# A nanobody against a putative pterin-4-alpha-carbinolamine dehydratase

The surface this nanobody covers runs from a helix, across several strands, to an adjoining loop. It belongs to a putative pterin-4-alpha-carbinolamine dehydratase from an unclassified Limnohabitans. All structures and binding effects here are computed, and none has been measured.

Target sequence: MSNDLLSTDQVEDCLKNLHQWTCNFSDLYISKVWRFESYQTAIAMLVKVSELADRQNHHPEITSSYTQVRIKLWTHDAQGLTRKDFELAKAIDQLVEQEFLPTK

Starting nanobody: QVQLVESGGGLVQAGGSLRLSCAASGATFSLNAWTWFRQAPGKEREFVAAVNWDESSTTYLPSVKGRFTISRDNAKNTVYLQMSSLKPEDTAVYYCGGARTNVDPDDFLILYWGQGTQVTVSS

Predicted structure:
Amino acid sequence: MSNDLLSTDQVEDCLKNLHQWTCNFSDLYISKVWRFESYQTAIAMLVKVSELADRQNHHPEITSSYTQVRIKLWTHDAQGLTRKDFELAKAIDQLVEQEFLPTK
Amino acid sequence: QVQLVESGGGLVQAGGSLRLSCAASGATFSLNAWTWFRQAPGKEREFVAAVNWDESSTTYLPSVKGRFTISRDNAKNTVYLQMSSLKPEDTAVYYCGGARTNVDPDDFLILYWGQGTQVTVSS
């Protein structure tokens, strides 16, 4: 079942609970870019993100360029942003923090 | 902290023009983009226009493209929205937003909002 589209105010509130995600307000998607120490680390991160996406049944657009990974999230059926986008974004942030970044 | 103050709103006949201003004060060095949003009564706030610091990236709501122009005056820490060919559906409170971009210059995290300025377009 599709989630309701989030308002601009709701998107802003959700963004404040994430780390360094930004929103394209014209095309209605959120995105974030990571740069890793090696190509193999970037690919390993991408593989782990794909597992999260399957578990949540919600799949991002992923762009991989050498050590850089860009992830864009939106809900196609809603033609914009829903809570599913922010749930996955939060899970991705947690994954990277726990498995791909050393001690804080 | 950054404070944003909009001005230039008012009542205008359809087909007319207005120029909105948004003056920024405070520690604006944390911002690299400026936005305009609007909110009509009973509707959600919607994106209107944005410009980044280097002015090479501007984005417009499709229904205002060609009628509205966003611009900056770096010396005055001011962003403008020149509105022309105004229509009754442009009636709204217009909000200036101070933002940061990430890697994509069209993607924003909006950090500060102004109080808004009313624009009313009569038929």
């Amino acid at each position: 079942m599709s989630n309701d589209l989030l308002s601009t105010d709701q998107v802003e509130d959700c963004l404040k609970n994430l780390h360094q995600w930004t929103c394209n307000f014209s095309d209605l998607y959120i995105s974030k870019v990571w740069r890793f120490e090696s190509y193999q680390t970037a690919i390993a991160m991408l593989v782990k993100v794909s597992e999260l996406a399957d578990r949540q049944n919600h799949h991002p657009e992923i762009t991989s360029s050498y050590t850089q990974v860009r992830i864009k999230l939106w809900t196609h059926d809603a033609q914009g942003l829903t809570r599913k986008d922010f749930e996955l974004a939060k899970a991705i942030d947690q994954l990277v923090e726990q498995e791909f970044l050393p001690t804080k | 902290q950054v404070q944003l103050v909009e001005s230039g709103g008012g009542l205008v006949q359809a087909g007319g023009s207005l120029r909105l201003s948004c003056a920024a004060s405070g520690a604006t060095f944390s911002l690299n983009a400026w936005t305009w949003f609007r909110q009509a009564p009973g509707k959600e706030r919607e994106f209107v226009a944005a410009v980044n610091w280097d002015e090479s990236s501007t984005t417009y709501l499709p229904s205002v493209k060609g009628r509205f122009t966003i611009s900056r005056d770096n010396a005055k820490n001011t962003v403008y929205l020149q509105m022309s060919s105004l229509k009754p559906e442009d009636t709204a409170v217009y909000y200036c937003g101070g933002a940061r971009t990430n890697v994509d210059p069209d993607d924003f995290l909006i950090l500060y909002w102004g109080q808004g300025t009313q624009v009313t377009v009569s038929s």

Numbering is sequential along each chain and follows no antibody scheme. The binder's framework meets the target's helix at Thr8 and Glu12 and its loop at Phe25 and Ser26. CDR3, the third binding loop, lies along the target's Thr22, Cys23 and Asn24 and reaches Tyr29, Ser31 and Arg70. Each variant makes substitutions in the incumbent, the best binder so far.

## The acidic stretch of CDR3

The first variant is Asp104→Ser + Asp106→Phe + Leu109→Glu, all in CDR3. Asp104 forms a salt bridge with target Arg70, Asp106 grazes target Cys23 and Asn24, and Leu109 rests on target Leu15. Predicted binding after these substitutions is much weaker. No reliable pose emerges, perhaps because a charge pair disappears while a new charge faces a hydrophobic neighbour.

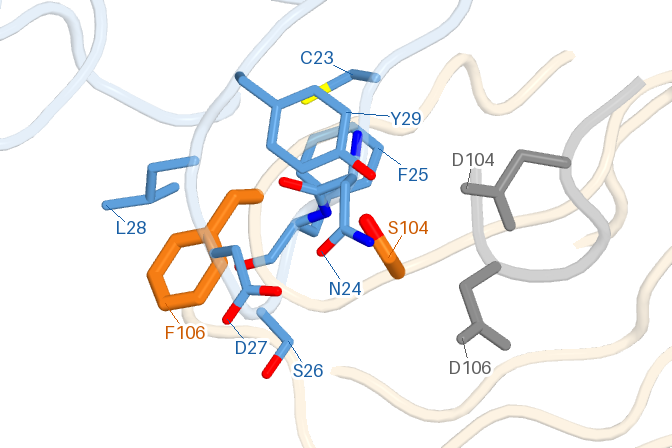
Asp106→Phe and Asp104→Ser overlaid on the earlier pose near target Cys23, Asn24 and Tyr29, with old side chains gray, new ones orange and target residues blue. Here and below, any dashes link polar atoms that lie close in one sampled model; some don't hold up in repeat predictions, and the text doesn't count them.

Asp104→Phe + Leu109→Glu alters the same contacts with target Arg70 and Leu15. This variant is predicted to be strongly affinity-lowering. Its placement is also uncertain. The shared glutamate is a suspect, but so is the missing aspartate.

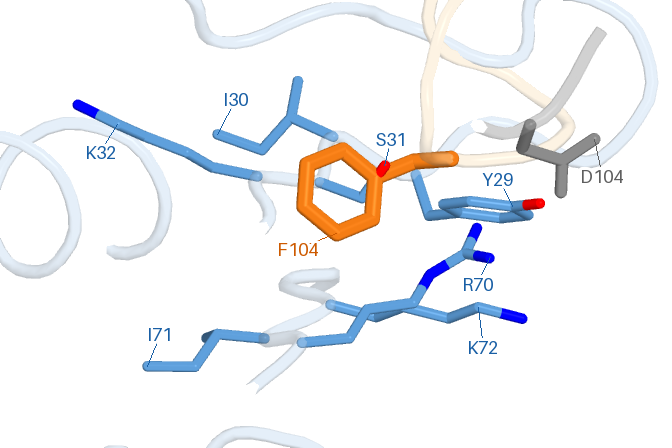
Asp104→Phe overlaid on the earlier pose near target Tyr29, Arg70 and Lys72.

Asp104→Ser + Asp107→Ile replaces both partners of target Arg70. Asp107 also hydrogen-bonds to the target's Asn24, Tyr29 and Ser31. The pair likely makes a far looser binder than the incumbent. The model finds no convincing pose, plausibly because isoleucine's side chain cannot accept those hydrogen bonds.

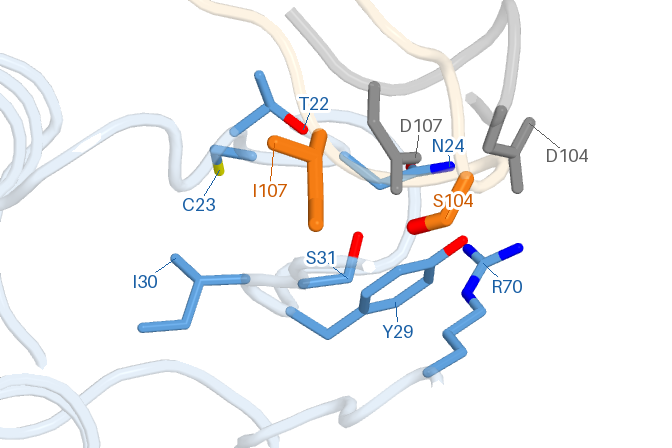
Asp107→Ile and Asp104→Ser overlaid on the earlier pose near target Asn24, Tyr29, Ser31 and Arg70.

Next comes Trp34→Phe + Thr101→Ala + Val103→Gly + Asp106→Phe. Trp34 in CDR1 and Thr101 in CDR3 make no steady contact, Val103 leans on the target's Val33, and Asp106 brushes its Cys23 and Asn24. The computed verdict is improved binding, and this becomes the incumbent.

Phe106 adds a light touch on target Phe25. Gly103 gives up its contact, and binder residues 104, 107 and 108 lose some packing. The contacts do not explain the gain, though shedding a charge near an aromatic ring may help.

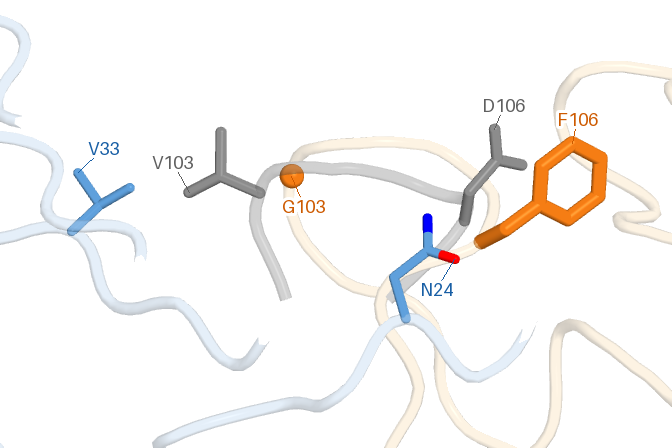
Asp106→Phe and Val103→Gly with target Asn24 and Val33.

## CDR3 along the target's strand

Asn52→Ser + Asp104→Gly + Phe108→Tyr changes a noncontacting CDR2 residue, the salt bridge to target Arg70, and a residue whose backbone hydrogen-bonds to that of target Cys23. Binding is expected to be much weaker. No dependable pose results. Tyrosine could make the same backbone bond, so its hydroxyl or either companion substitution may be responsible.

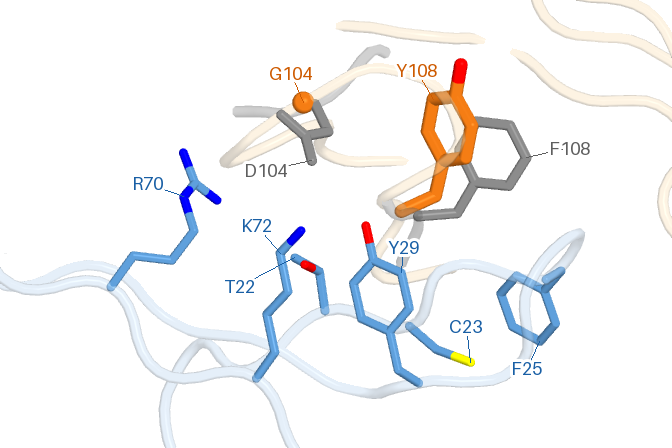
Phe108→Tyr and Asp104→Gly near target Cys23, Phe25 and Arg70.

In Phe108→Trp + Leu109→Arg, the original residues pair with target Cys23 and skim target Thr22, respectively. The prediction marks this variant as sharply affinity-lowering. The binder cannot be placed with confidence. A larger ring and a long, charged neighbour may be too much for this close approach to the strand.

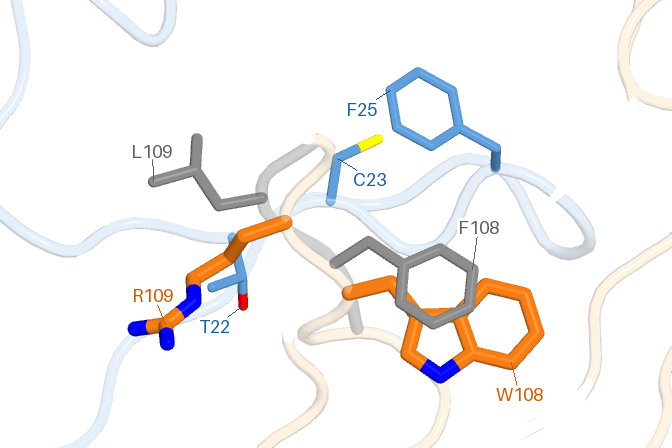
Leu109→Arg and Phe108→Trp overlaid on the earlier pose near target Thr22, Cys23 and Phe25.

Asp104→Ser + Phe106→Ile + Asp107→Leu alters the Arg70 salt bridge, light contacts with target residues 23 to 25, and the hydrogen bonds to target Asn24, Tyr29 and Ser31. These substitutions likely loosen binding greatly. The pose is again unresolved, consistent with a hydrocarbon at 107 leaving polar partners unsatisfied.

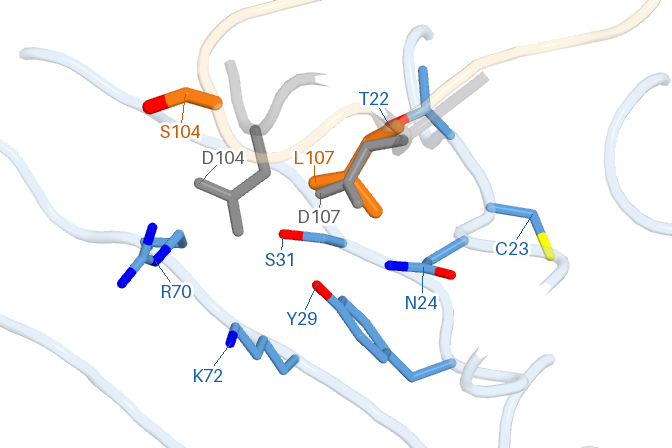
Asp107→Leu and Asp104→Ser near target Asn24, Tyr29, Ser31 and Arg70.

Asp104→Trp + Asp107→Leu + Phe108→His replaces the same two aspartates, along with the residue paired to target Cys23. The modelled verdict is greatly reduced binding. No credible pose is found. Losing Asp107 may matter most, but it is never replaced without Asp104.

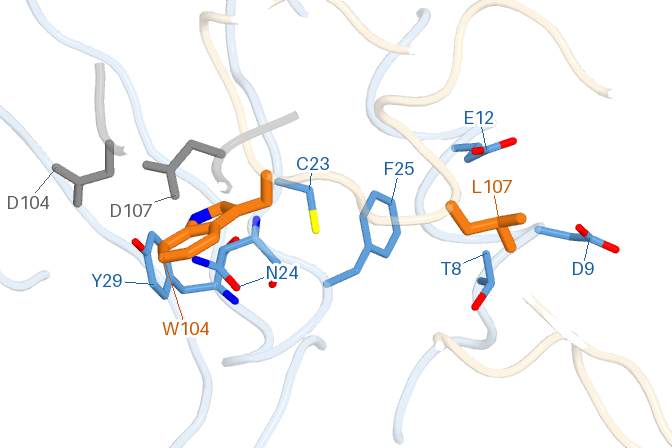
Asp104→Trp and Asp107→Leu overlaid on the earlier pose near target Asn24, Phe25 and Tyr29.

Asp104→Ser + Phe106→Leu + Phe108→Asp + Ile110→Val involves the Arg70 salt bridge, the contacts around target Cys23, and Ile110's packing against target Phe25. Computed binding is far weaker. With no trustworthy pose, one guess is that a charge at 108 and a shorter residue at 110 cover Phe25 poorly.

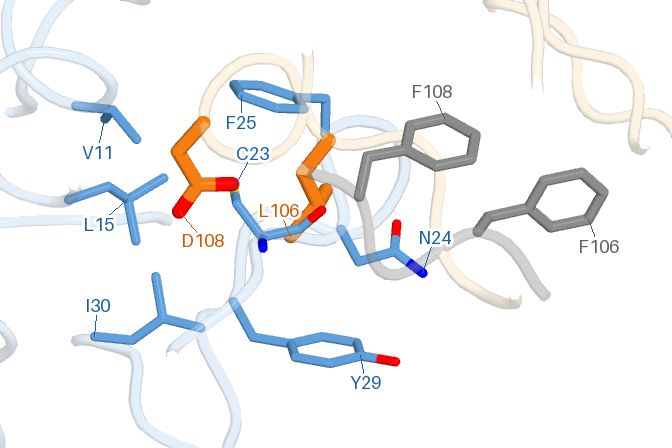
Phe108→Asp and Phe106→Leu overlaid on the earlier pose near target Cys23, Asn24 and Phe25.

Thr59→Leu + Asp104→Glu + Phe106→Trp enlarges three residues. Thr59 in CDR2 grazes target Ser26, Asp104 pairs with target Arg70, and Phe106 skims target residues 23 to 25. The variant is predicted to be affinity-lowering, though less severely than the earlier losses. Its pose remains uncertain. Keeping the charge at 104 is not enough here, and added bulk may be the problem.

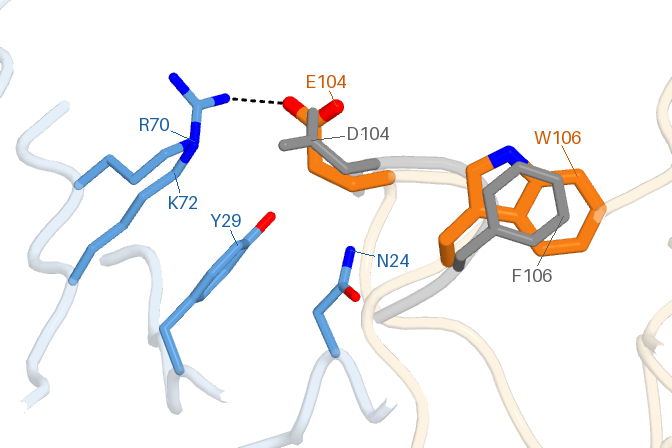
Asp104→Glu and Phe106→Trp near target Asn24, Tyr29 and Arg70.

## Around target Thr22 and Phe25

Glu55→Gly + Leu109→Val changes a CDR2 residue with no steady contact and a leucine that now only brushes target Thr22. The pair likely makes a tighter binder, and both substitutions carry forward.

Val109 packs against Thr22, and Phe108 regains target Phe25, although Asp104's salt bridge drops out. Valine suits extended backbones and may seat this segment better, but Gly55 could also contribute.

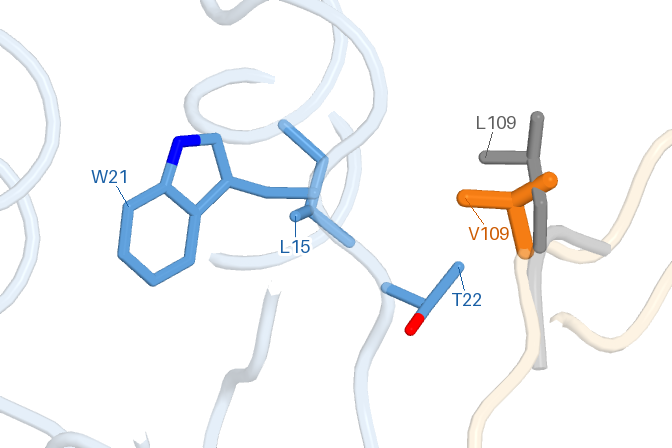
Leu109→Val with target Leu15, Trp21 and Thr22.

Asn102→Gly + Pro105→Val alters two CDR3 residues: Asn102 rests on target Thr22, while Pro105 has no steady partner. The predicted verdict is sharply reduced binding. Gly102 keeps only a faint contact with Thr22, and Val105 gains none. Proline restricts the backbone, so removing it may unsettle the loop.

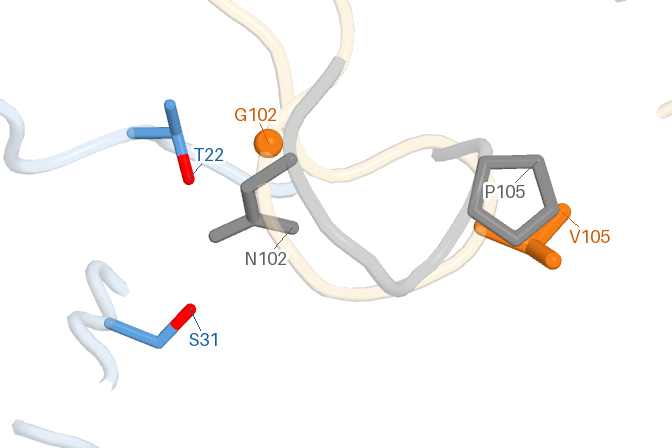
Asn102→Gly and Pro105→Val with target Thr22 and Ser31.

Ala33→Val + Trp53→Ser + Asn102→Gly changes the same Thr22 contact, together with CDR1 and CDR2 residues that make no lasting contact. Modelled binding is stronger, giving a new incumbent.

Gly102 again only grazes Thr22, while Phe106 gains a backbone hydrogen bond to target Asn24. The binder's Val33 and Ser53 still have no steady partners, so any benefit from them is probably indirect. Because glycine is tolerated here, Pro105→Val looks the likelier cause of the preceding loss.

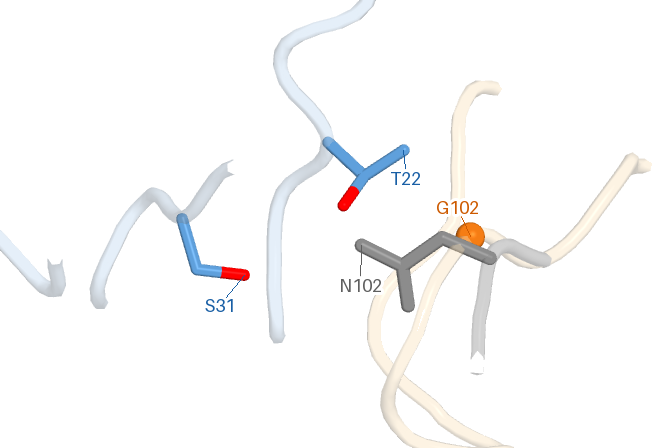
Asn102→Gly with target Thr22 and Ser31.

Phe34→Tyr + Val109→Thr + Leu111→Asp adds polarity at three sites. Only Val109 touches the target, lightly, at Thr22. The computation classes this variant as strongly affinity-lowering. It has no reliable pose. These hydrophobic residues may help support the binder's own loops.

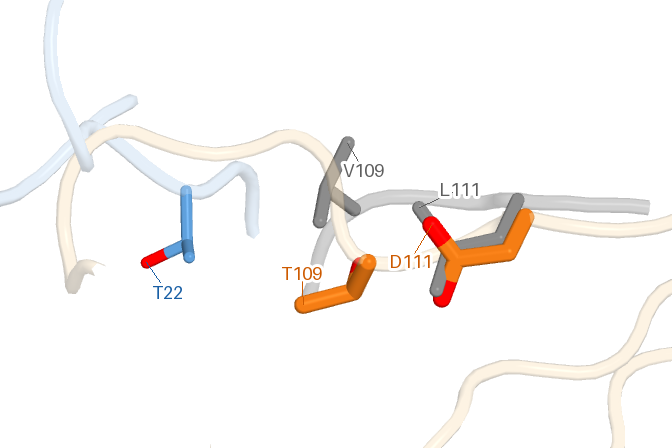
Val109→Thr and Leu111→Asp overlaid on the earlier pose near target Thr22.

Gly102→Ala + Asp104→Gly changes the faint contact with target Thr22 and the salt bridge to target Arg70, which has reappeared in the incumbent. The pair likely tightens binding, and it is kept.

Ala102 makes a backbone hydrogen bond to Thr22, while Gly104 just brushes Arg70. Alanine may steady the backbone while glycine eases the turn. Asp104 is therefore dispensable in this setting, which cautions against blaming earlier losses on its removal alone.

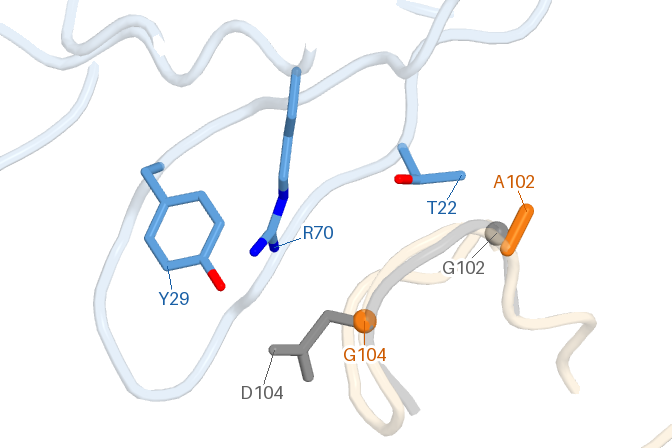
Asp104→Gly and Gly102→Ala with target Thr22, Tyr29 and Arg70.

Thr28→Ile + Ser53→Trp + Gly104→Asp + Ile110→Val includes two reversions. Thr28 in CDR1 and Ser53 make no steady contact, Gly104 skims target Arg70, and Ile110 packs against target Phe25. The computed verdict is greatly reduced binding.

Asp104 only grazes target Tyr29 and Arg70, without restoring the salt bridge. Val110 loses Phe25 and just reaches target Glu12. That lost packing is a plausible cause, though it is not isolated.

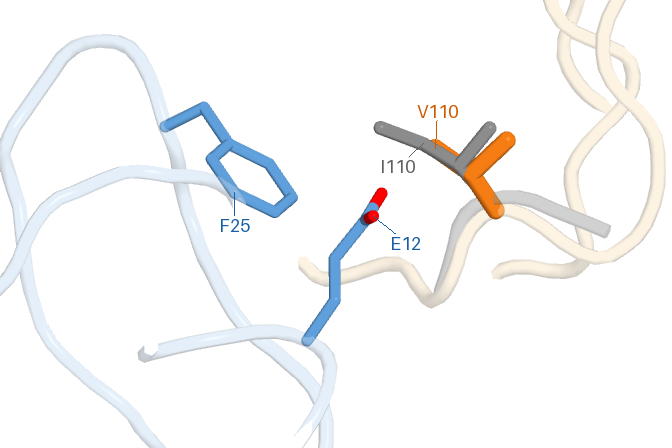
Ile110→Val with target Glu12 and Phe25.

## What this target wants

The best design is the incumbent formed by Gly102→Ala + Asp104→Gly. It is predicted to bind far better than the start, with a confidently modelled interface.

Final nanobody: QVQLVESGGGLVQAGGSLRLSCAASGATFSLNVFTWFRQAPGKEREFVAAVNSDGSSTTYLPSVKGRFTISRDNAKNTVYLQMSSLKPEDTAVYYCGGARAAGGPFDFVILYWGQGTQVTVSS

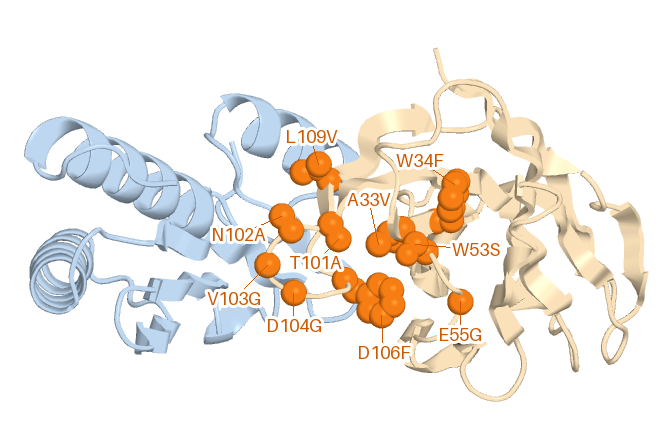
The final complex, with the target pale blue, the binder pale orange and side chains that differ from the start as orange spheres.

The predictions favor a CDR3 whose backbone hydrogen-bonds along the target, from binder positions 102, 106 and 108 to Thr22, Asn24 and Cys23, respectively. They favor aspartate at 107, bonding to target Asn24, Tyr29 and Ser31 and pairing with Arg70. Target Phe25 takes hydrophobic cover from the binder's Phe37, Phe47, Phe108 and Ile110. Framework Arg45 and Trp113, never varied, hydrogen-bond to target Thr8 and Glu12, and CDR2's Thr59 does so to target Ser26.

Within CDR3, the preferred pattern is small residues at 102 to 104, proline at 105, phenylalanine at 106 and a compact hydrophobe at 109. The predictions discourage hydrocarbons at 107, replacing Phe108, polar or charged residues at 109, and shortening Ile110. Every variant combines substitutions, so each of these preferences remains an inference.